# Replacements in a minibinder against a bacterial DUF7689 domain

The surface that this 85-residue minibinder covered on its target, a bacterial DUF7689 domain-containing protein, was made mostly of loops, with aromatic side chains and glycines lying among charged residues. Every structure and binding outcome here was computed, and none was measured.

Target sequence: MIELMTAFPGLQNSIFEIKSPTDKKYNCIAWAAEDTNNFWWPERGCYWPRESPRIVTLDAFIAAFETLGFTTCENELYEEGFVKIAIFVKDDGSPTHAARQLPNGRWTSKCGRYKDIEHDLNALCGPKPAYGNIACYMRKPA

Starting binder: HFTEEKKEEMKRAAAAVLILLFEIAPGDPTDRDIVDFLQLRFMEAVRRGDDEDMAESLLALIDLAGKRGIPEAEEFLEFHRRVTQ

Computed backbone of the complex, before any changes:
């Protein structure tokens, strides 16, 4: 709990819940893809869809989620019948994080090796240490 | 598939590569997560006696080191090629 708030200070002022045990076998990208069996990243030794380029760019991450049926959408607002994700980027445009929207309209993501958490979308945005800001939203039929 | 001597050499190489990777990515949570995962994959391969996955995960660590500009990566790659042929 304290270690998580030290790493992500925005959680100190937000409502959140720890939803799963700490695990290094999967990451935030995998969690957003609903895959706790693989570590998703475009590096050798990690899982990455064959149809997406193995390069750390927003377009490649969008392509990876497109293999799961996601398409880009305009906003974070809950839409019944859809699952939404948000992709975060640093100032240089490099992807850093992804979060998935829950049926209750709140968001969930895995913060590094820490547990999966349920949080407000803005709780992970901020100056430091931060994943940067949200670059896009995507949705697929639930 | 590998002799005990080769396995011990791969463990020492993995430890050396991990030390170098942790020195260059101490504050980047994305790089730290990748290194932690590859370390875990290597350690689990060793524990299970999965020689192929041990070699593949070591190669992934060496490849990452090279992409991050660690000059020693070339020596580790030559070593890896030697012990896996």
């Amino acid at each position: 709990m304290i270690e998580l708030m030290t790493a992500f200070p925005g959680l100190q002022n937000s409502i959140f819940e720890i939803k799963s045990p700490t695990d290094k076998k999967y990451n935030c990208i995998a969690w957003a893809a609903e895959d706790t069996n693989n570590f998703w990243w475009p590096e050798r030794g990690c899982y990455w869809p064959r149809e997406s380029p193995r390069i750390v760019t927003l377009d490649a991450f969008i392509a990876a989620f497109e293999t799961l049926g996601f398409t880009t959408c305009e906003n974070e607002l809950y839409e019944e019948g859809f699952v939404k994700i948000a992709i975060f980027v640093k100032d240089d445009g490099s992807p850093t994080h992804a979060a998935r929207q829950l049926p209750n309209g709140r968001w969930t993501s895995k913060c590094g090796r820490y547990k999966d958490i349920e949080h407000d979308l803005n709780a992970l945005c901020g100056p430091k240490p931060a994943y940067g800001n949200i670059a896009c939203y995507m949705r697929k039929p639930a | 598939h590998f002799t005990e001597e080769k396995k011990e050499e791969m463990k020492r190489a993995a430890a050396a590569v991990l030390i170098l990777l942790f020195e260059i990515a101490p504050g980047d949570p994305t790089d730290r997560d990748i290194v932690d995962f590859l370390q875990l994959r290597f350690m689990e391969a060793v524990r299970r006696g999965d020689d192929e996955d041990m070699a593949e995960s070591l190669l992934a660590l060496i490849d990452l080191a090279g992409k991050r500009g660690i000059p020693e990566a070339e020596e580790f790659l030559e070593f890896h090629r030697r012990v896996t042929q």

At the start, binder helix 2 lay across target Lys24, Lys25, Phe39, Trp41, Gly45, Cys46 and Gly112, while helix 3 faced target Glu43 and Arg44. Each step made replacements in the parent sequence, meaning the best binder up to that point.

## Step 1: L38I/L64V

L38I/L64V produced looser predicted binding than the parent sequence. Binder Leu38 had rested against target Gly45, whereas Ile38 only grazed target Arg44, and binder Lys67 lost its salt bridge to target Glu43. Val64, like leucine, just brushed Glu43. Isoleucine branches close to the backbone and may have fitted the glycine poorly.

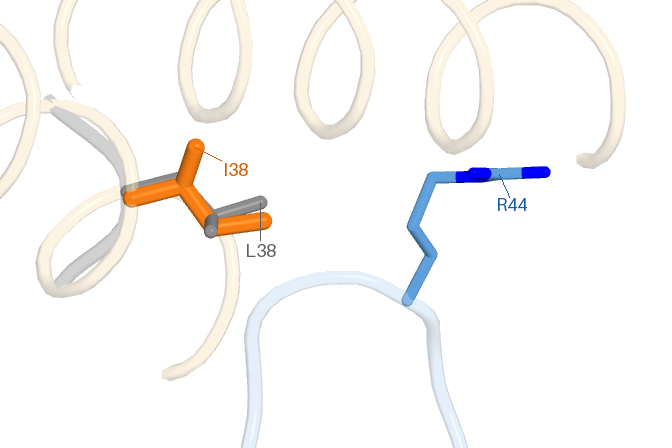
L38I near target Arg44, with the old binder overlaid on the new pose (old side chain gray, new orange, target blue). Each close-up shows one of several predicted models, with close polar atoms joined by dashes; the discussion ignores those that don't recur across predictions.

## Step 2: D28Y/D33R/D63E

The D28Y/D33R/D63E variant was predicted to lose much of its affinity and had no reliable pose. Binder Asp28 had skimmed target Lys90, Asp33 had touched target Phe39 and Gly112, and Asp63 had met target Arg44. A long, positive Arg33 may have been unwelcome near target Arg113.

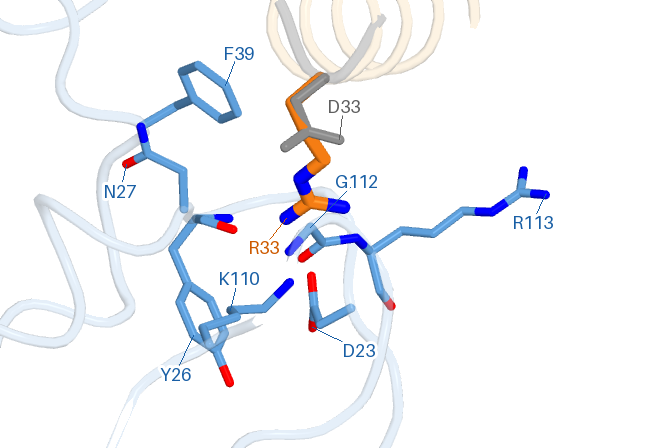
D33R overlaid on the parent's pose, near target Phe39, Gly112 and Arg113.

## Step 3: E56Y/L59W/A60K

According to the structural model, E56Y/L59W/A60K sharply decreased binding, leaving the binder's placement uncertain. All three original residues had met target Arg44, Glu56 through a salt bridge. Added bulk and a positive lysine plausibly made poor surroundings for that arginine.

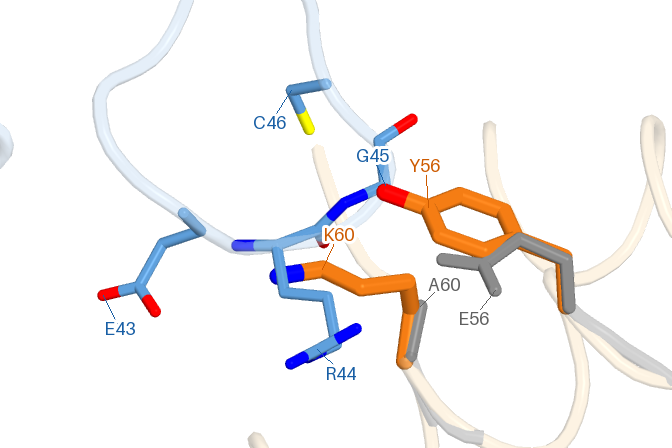
E56Y and A60K overlaid on the parent's pose, near target Glu43 and Arg44.

## Step 4: E44W/L59W/D63P

With E44W/L59W/D63P, the target was expected to be held far more weakly, and no credible complex emerged. Binder Glu44 had lacked a steady partner, but Leu59 and Asp63 had touched target Arg44. Proline could have disrupted helix 3, although either tryptophan may have contributed.

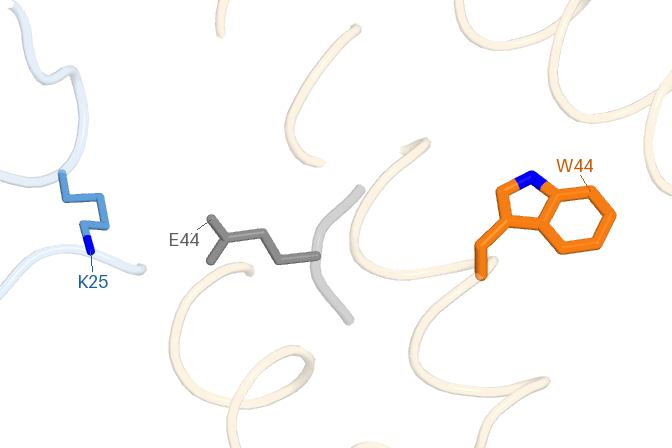
E44W overlaid on the parent's pose, near target Lys25.

## Step 5: F22R/M43Q

The binder bearing F22R/M43Q was predicted to stick better than the parent sequence. Neither position, in helices 1 and 2 respectively, touched the target steadily before or after. The pose shifted and binder Asp33 lost contact with target Gly112, so the contacts did not explain the gain. Both replacements were carried forward.

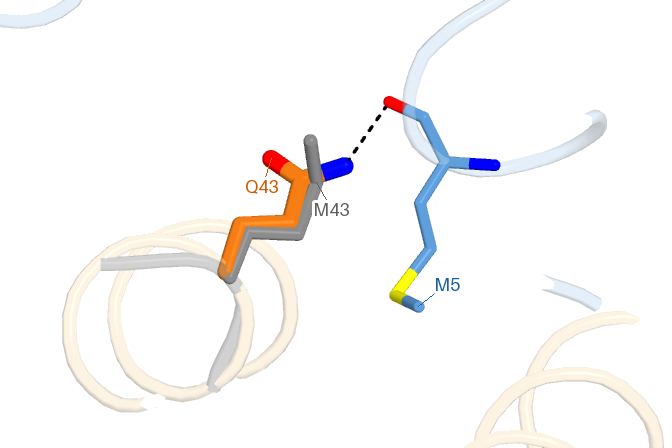
M43Q near target Met5, with the old binder overlaid on the new pose.

## Step 6: E23R/P26K/P29M

E23R/P26K/P29M produced tighter predicted binding. Binder Pro29, early in helix 2, had made no lasting contact, but in a shifted pose Met29 nestled against target Phe8, Ala130 and Tyr131. Flexible, nonpolar methionine suits such an aromatic patch and was the likeliest contributor, though it was not tested alone. Positions 23 and 26 still had no steady partners. All three replacements joined the parent sequence, in which binder Asp33 again touched target Gly112.

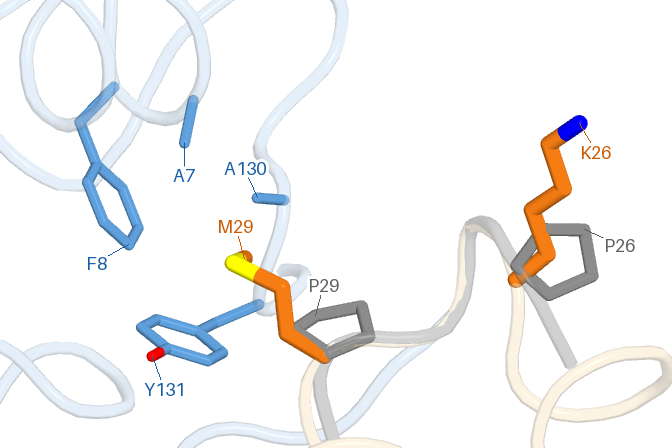
P29M and P26K with target Ala7, Phe8, Ala130 and Tyr131.

## Step 7: D31T/D53E

The D31T/D53E variant was predicted to keep about the same affinity and was not adopted. Neither position engaged the target before or after. Binder Lys67 lost its salt bridge to target Glu43, perhaps offset by binder Asp63 no longer sitting near that like charge.

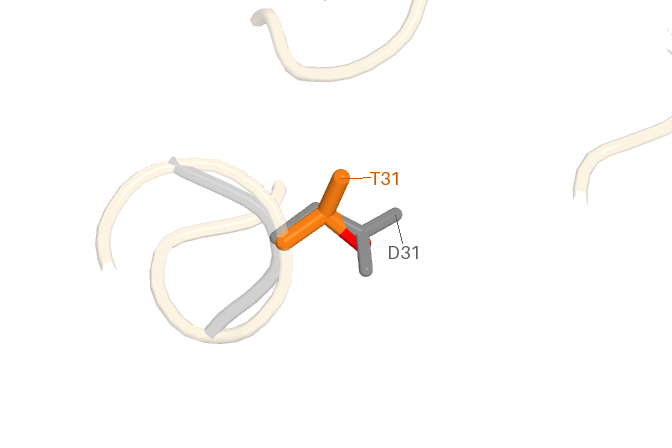
D31T, with no target residue close enough to draw.

## Step 8: T3S/I24L

In the structural model, T3S/I24L left binding essentially unaffected. Both replacements were conservative, in the opening loop and helix 1, and neither position contacted the target steadily in either design. The parent sequence stayed.

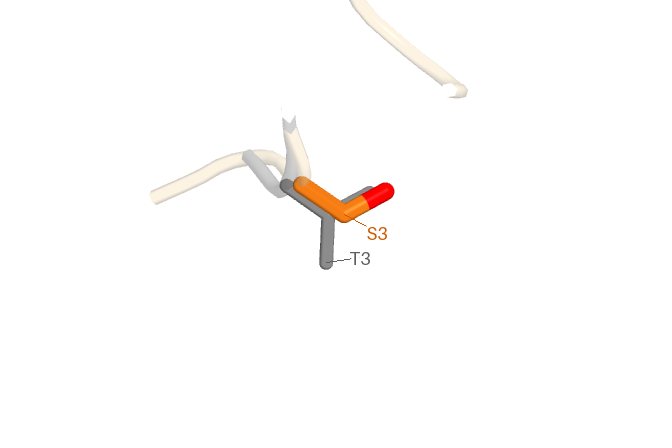
T3S, with no target residue near enough to show.

## Step 9: M29L/F37L/A60L

With M29L/F37L/A60L, the predicted hold on the target was far weaker, with no dependable pose. Binder Met29 had covered the aromatic patch, Phe37 had spanned target Lys25, Phe39 and Cys46, and Ala60 had adjoined target Arg44. Leucine kept each site nonpolar, suggesting that shape mattered too.

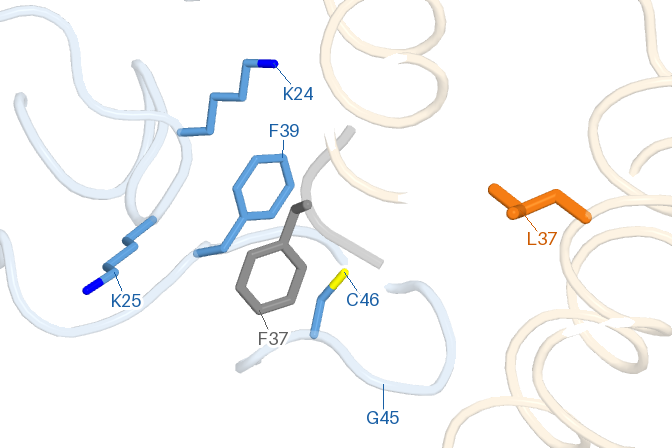
F37L overlaid on the parent's pose, near target Lys25, Phe39 and Cys46.

## Step 10: D33S/F37K/L38M

The binder bearing D33S/F37K/L38M was predicted to stick far worse. Of Phe37's target partners, Lys37 kept only Phe39. Ser33 made only glancing contacts, and Met38 left target Gly45. As the pose moved, binder Asp36 and Leu40 came away from the target lysines, whose charge may have repelled Lys37. A new hydrogen bond from binder Thr30 to the target Thr96 backbone evidently did not compensate.

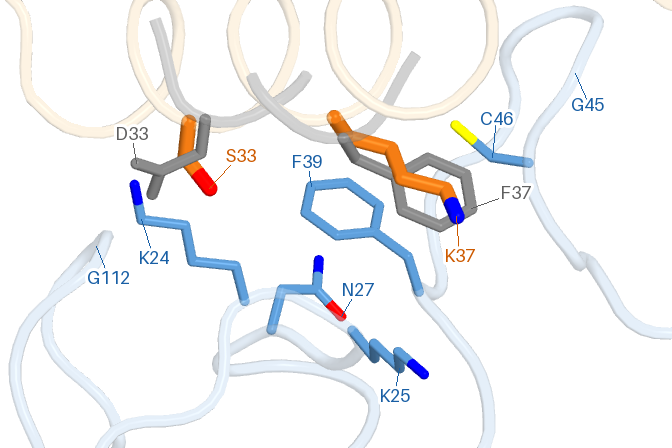
F37K and D33S with target Lys24, Lys25, Phe39 and Gly112.

## Step 11: R41E/R68D

R41E/R68D produced much looser predicted binding. Binder Arg41 had hydrogen-bonded to the backbone of target Gly45, and Arg68 had formed a salt bridge with target Glu43. The acidic replacements made neither contact, as expected of groups that cannot donate to a carbonyl or pair with glutamate. The shifted pose gained contacts with target Lys90 and Thr96 but lost some with Lys24, Lys25 and Phe39.

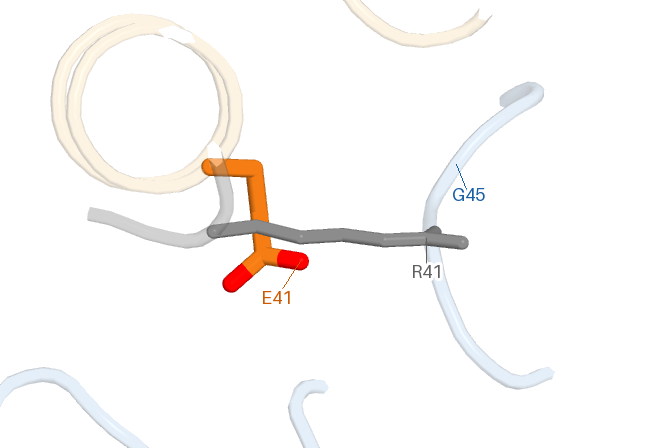
R41E beside target Gly45.

## Step 12: F37Y/L38I

The F37Y/L38I variant was predicted to lose affinity. Binder Tyr37 kept the ring's contacts with target Lys25, Phe39 and Cys46, but Ile38 again left target Gly45, and binder Asp36 lost target Lys24. The echo of step 1 pointed toward isoleucine without isolating it.

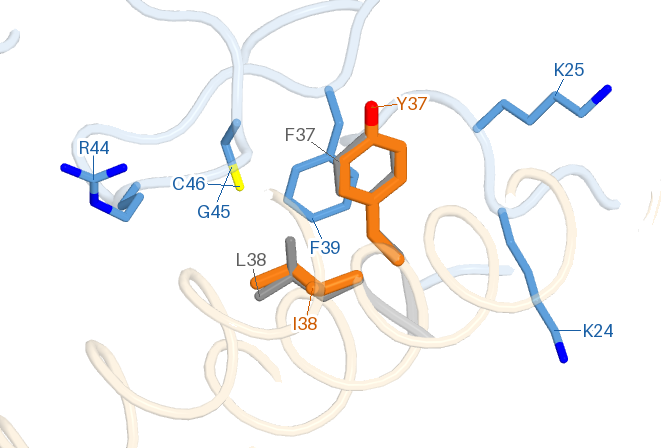
F37Y and L38I with target Lys25, Phe39, Arg44, Gly45 and Cys46.

## Step 13: D36Q/L40E/L64N

According to the model, D36Q/L40E/L64N greatly decreased binding, and the complex could not be placed reliably. Binder Asp36 had touched target Lys24, and Leu40 both Lys24 and Lys25. Lysine has a long hydrocarbon stem, which leucine may have covered better than glutamate could. Replacing Leu64, only marginally in contact, might have disturbed the binder's fold.

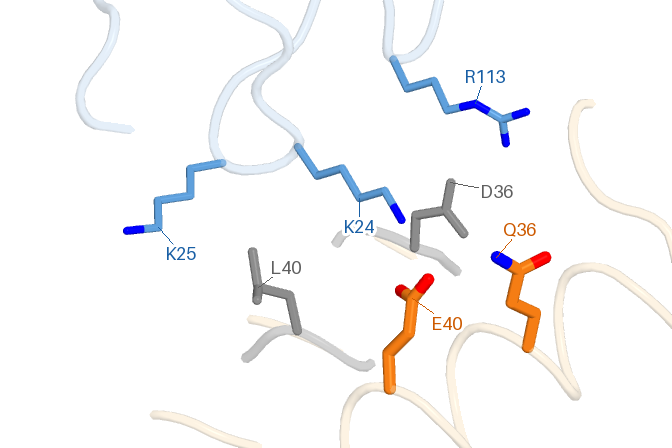
L40E and D36Q overlaid on the parent's pose, near target Lys24, Lys25 and Arg113.

## Step 14: F37L/L40Y/R41L

With F37L/L40Y/R41L, the target was expected to be held much more weakly, and the pose was unresolved. Together these replacements removed the ring beside target Phe39, enlarged the residue against the target lysines and eliminated the side chain that hydrogen-bonded to target Gly45. Any of them could have been responsible.

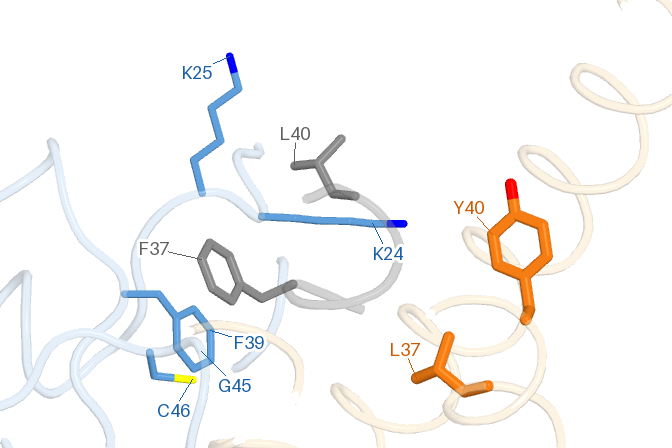
F37L and L40Y overlaid on the parent's pose, near target Lys24, Lys25 and Phe39.

## Step 15: T30V/E56L

The binder bearing T30V/E56L was predicted to stick about as well as the parent sequence, which was retained. Val30, similar in shape to threonine, kept target Trp41 and added Thr96. Leu56 gave up the salt bridge to target Arg44, but binder Asp63 formed one in the shifted pose, possibly making up for it.

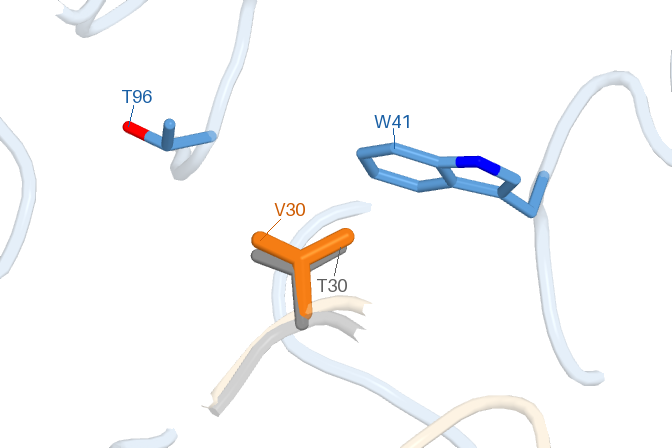
T30V with target Trp41 and Thr96, the old binder overlaid on the new pose.

## Step 16: D33E/F37L

D33E/F37L produced far looser predicted binding. Binder Glu33 kept aspartate's contacts and added a hydrogen bond to the target Gly112 backbone. Leu37, however, reached only target Phe39, losing Lys25 and Cys46, while binder Asp36 and Leu40 lost target Lys24. The missing ring seemed the likelier cause, and a new salt bridge from binder Glu44 to target Lys25 did not rescue the variant.

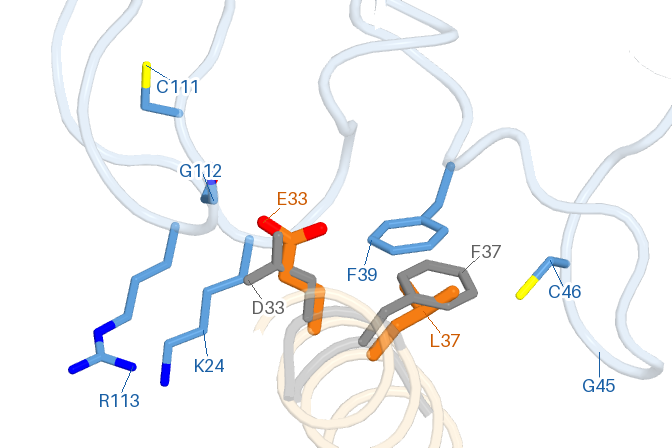
F37L and D33E with target Phe39, Cys46 and Gly112.

## Step 17: D36K/L38I/D63W

The D36K/L38I/D63W variant was predicted to lose a great deal of affinity, with no trustworthy pose. It put a positive charge where binder Asp36 had met target Lys24, repeated the isoleucine, and placed a bulky ring where Asp63 had met target Arg44. Repulsion and crowding were both plausible.

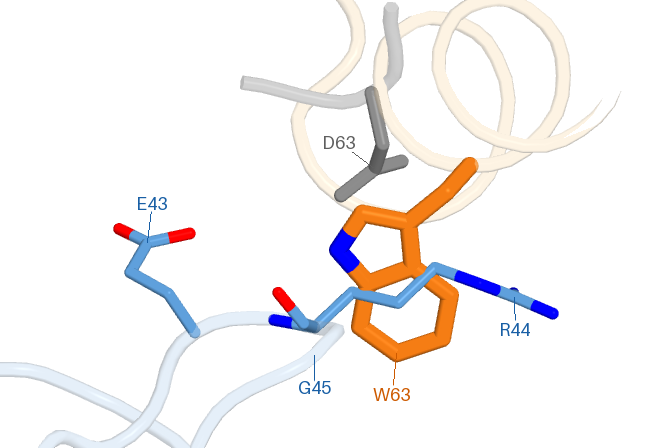
D63W overlaid on the parent's pose, near target Glu43, Arg44 and Gly45.

## Step 18: R32H/D33L/R41D

In the model, R32H/D33L/R41D strongly decreased binding and gave no settled arrangement. Binder Arg32 had sat near the like charge of target Arg113. Any relief from histidine was presumably outweighed by changing Asp33 beside target Phe39 and Gly112, or by losing Arg41's hydrogen bond.

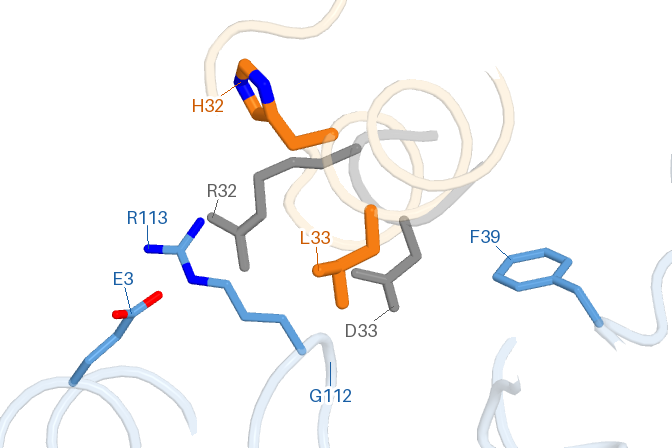
D33L and R32H overlaid on the parent's pose, near target Phe39, Gly112 and Arg113.

## Step 19: L64Q/K67L

With L64Q/K67L, the predicted hold was far weaker. Binder Leu67 could not reproduce lysine's salt bridge to target Glu43, which Gln64 still only brushed. Binder Asp33 lost target Phe39, despite new polar contacts elsewhere with target Arg44, Lys90 and Thr96. Step 7 had tolerated losing the same bridge, so the polar residue at 64 may have mattered too.

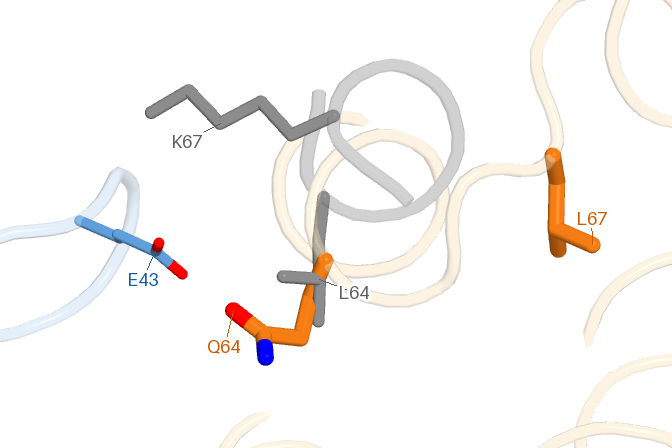
L64Q and K67L beside target Glu43.

## What this target wants from a binder

The best design came from step 6 and carried F22R/E23R/P26K/P29M/M43Q. It had a confidently modelled interface and far better predicted binding than the start.

Final binder: HFTEEKKEEMKRAAAAVLILLRRIAKGDMTDRDIVDFLQLRFQEAVRRGDDEDMAESLLALIDLAGKRGIPEAEEFLEFHRRVTQ

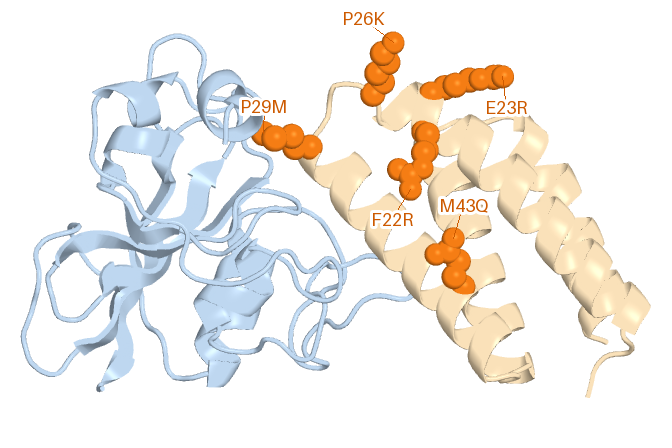
The final complex, with the target pale blue, the binder pale orange and side chains differing from the start as orange spheres.

The predictions favored a largely nonpolar face on binder helix 2: Met29 against target Phe8, Ala130 and Tyr131, threonine or valine at 30 and Ile34 against target Trp41, and an aromatic ring at 37 spanning target Lys25, Phe39 and Cys46. Leu38 suited target Gly45, and Leu40 the target lysines. Around this face they favored Asp33 and Asp36, with Arg41 bonding to the target Gly45 backbone.

On helix 3, the favored designs offered target Arg44 an acidic partner at 56 or 63 alongside Leu59 and Ala60, kept Leu64, and faced target Glu43 with Lys67 and Arg68.

The predictions argued against losing the ring at 37, isoleucine at 38, acids at 41 or 68, positive charges beside the target lysines, and extra bulk or proline near target Arg44. Because replacements always came in groups, each single-position preference remained an inference.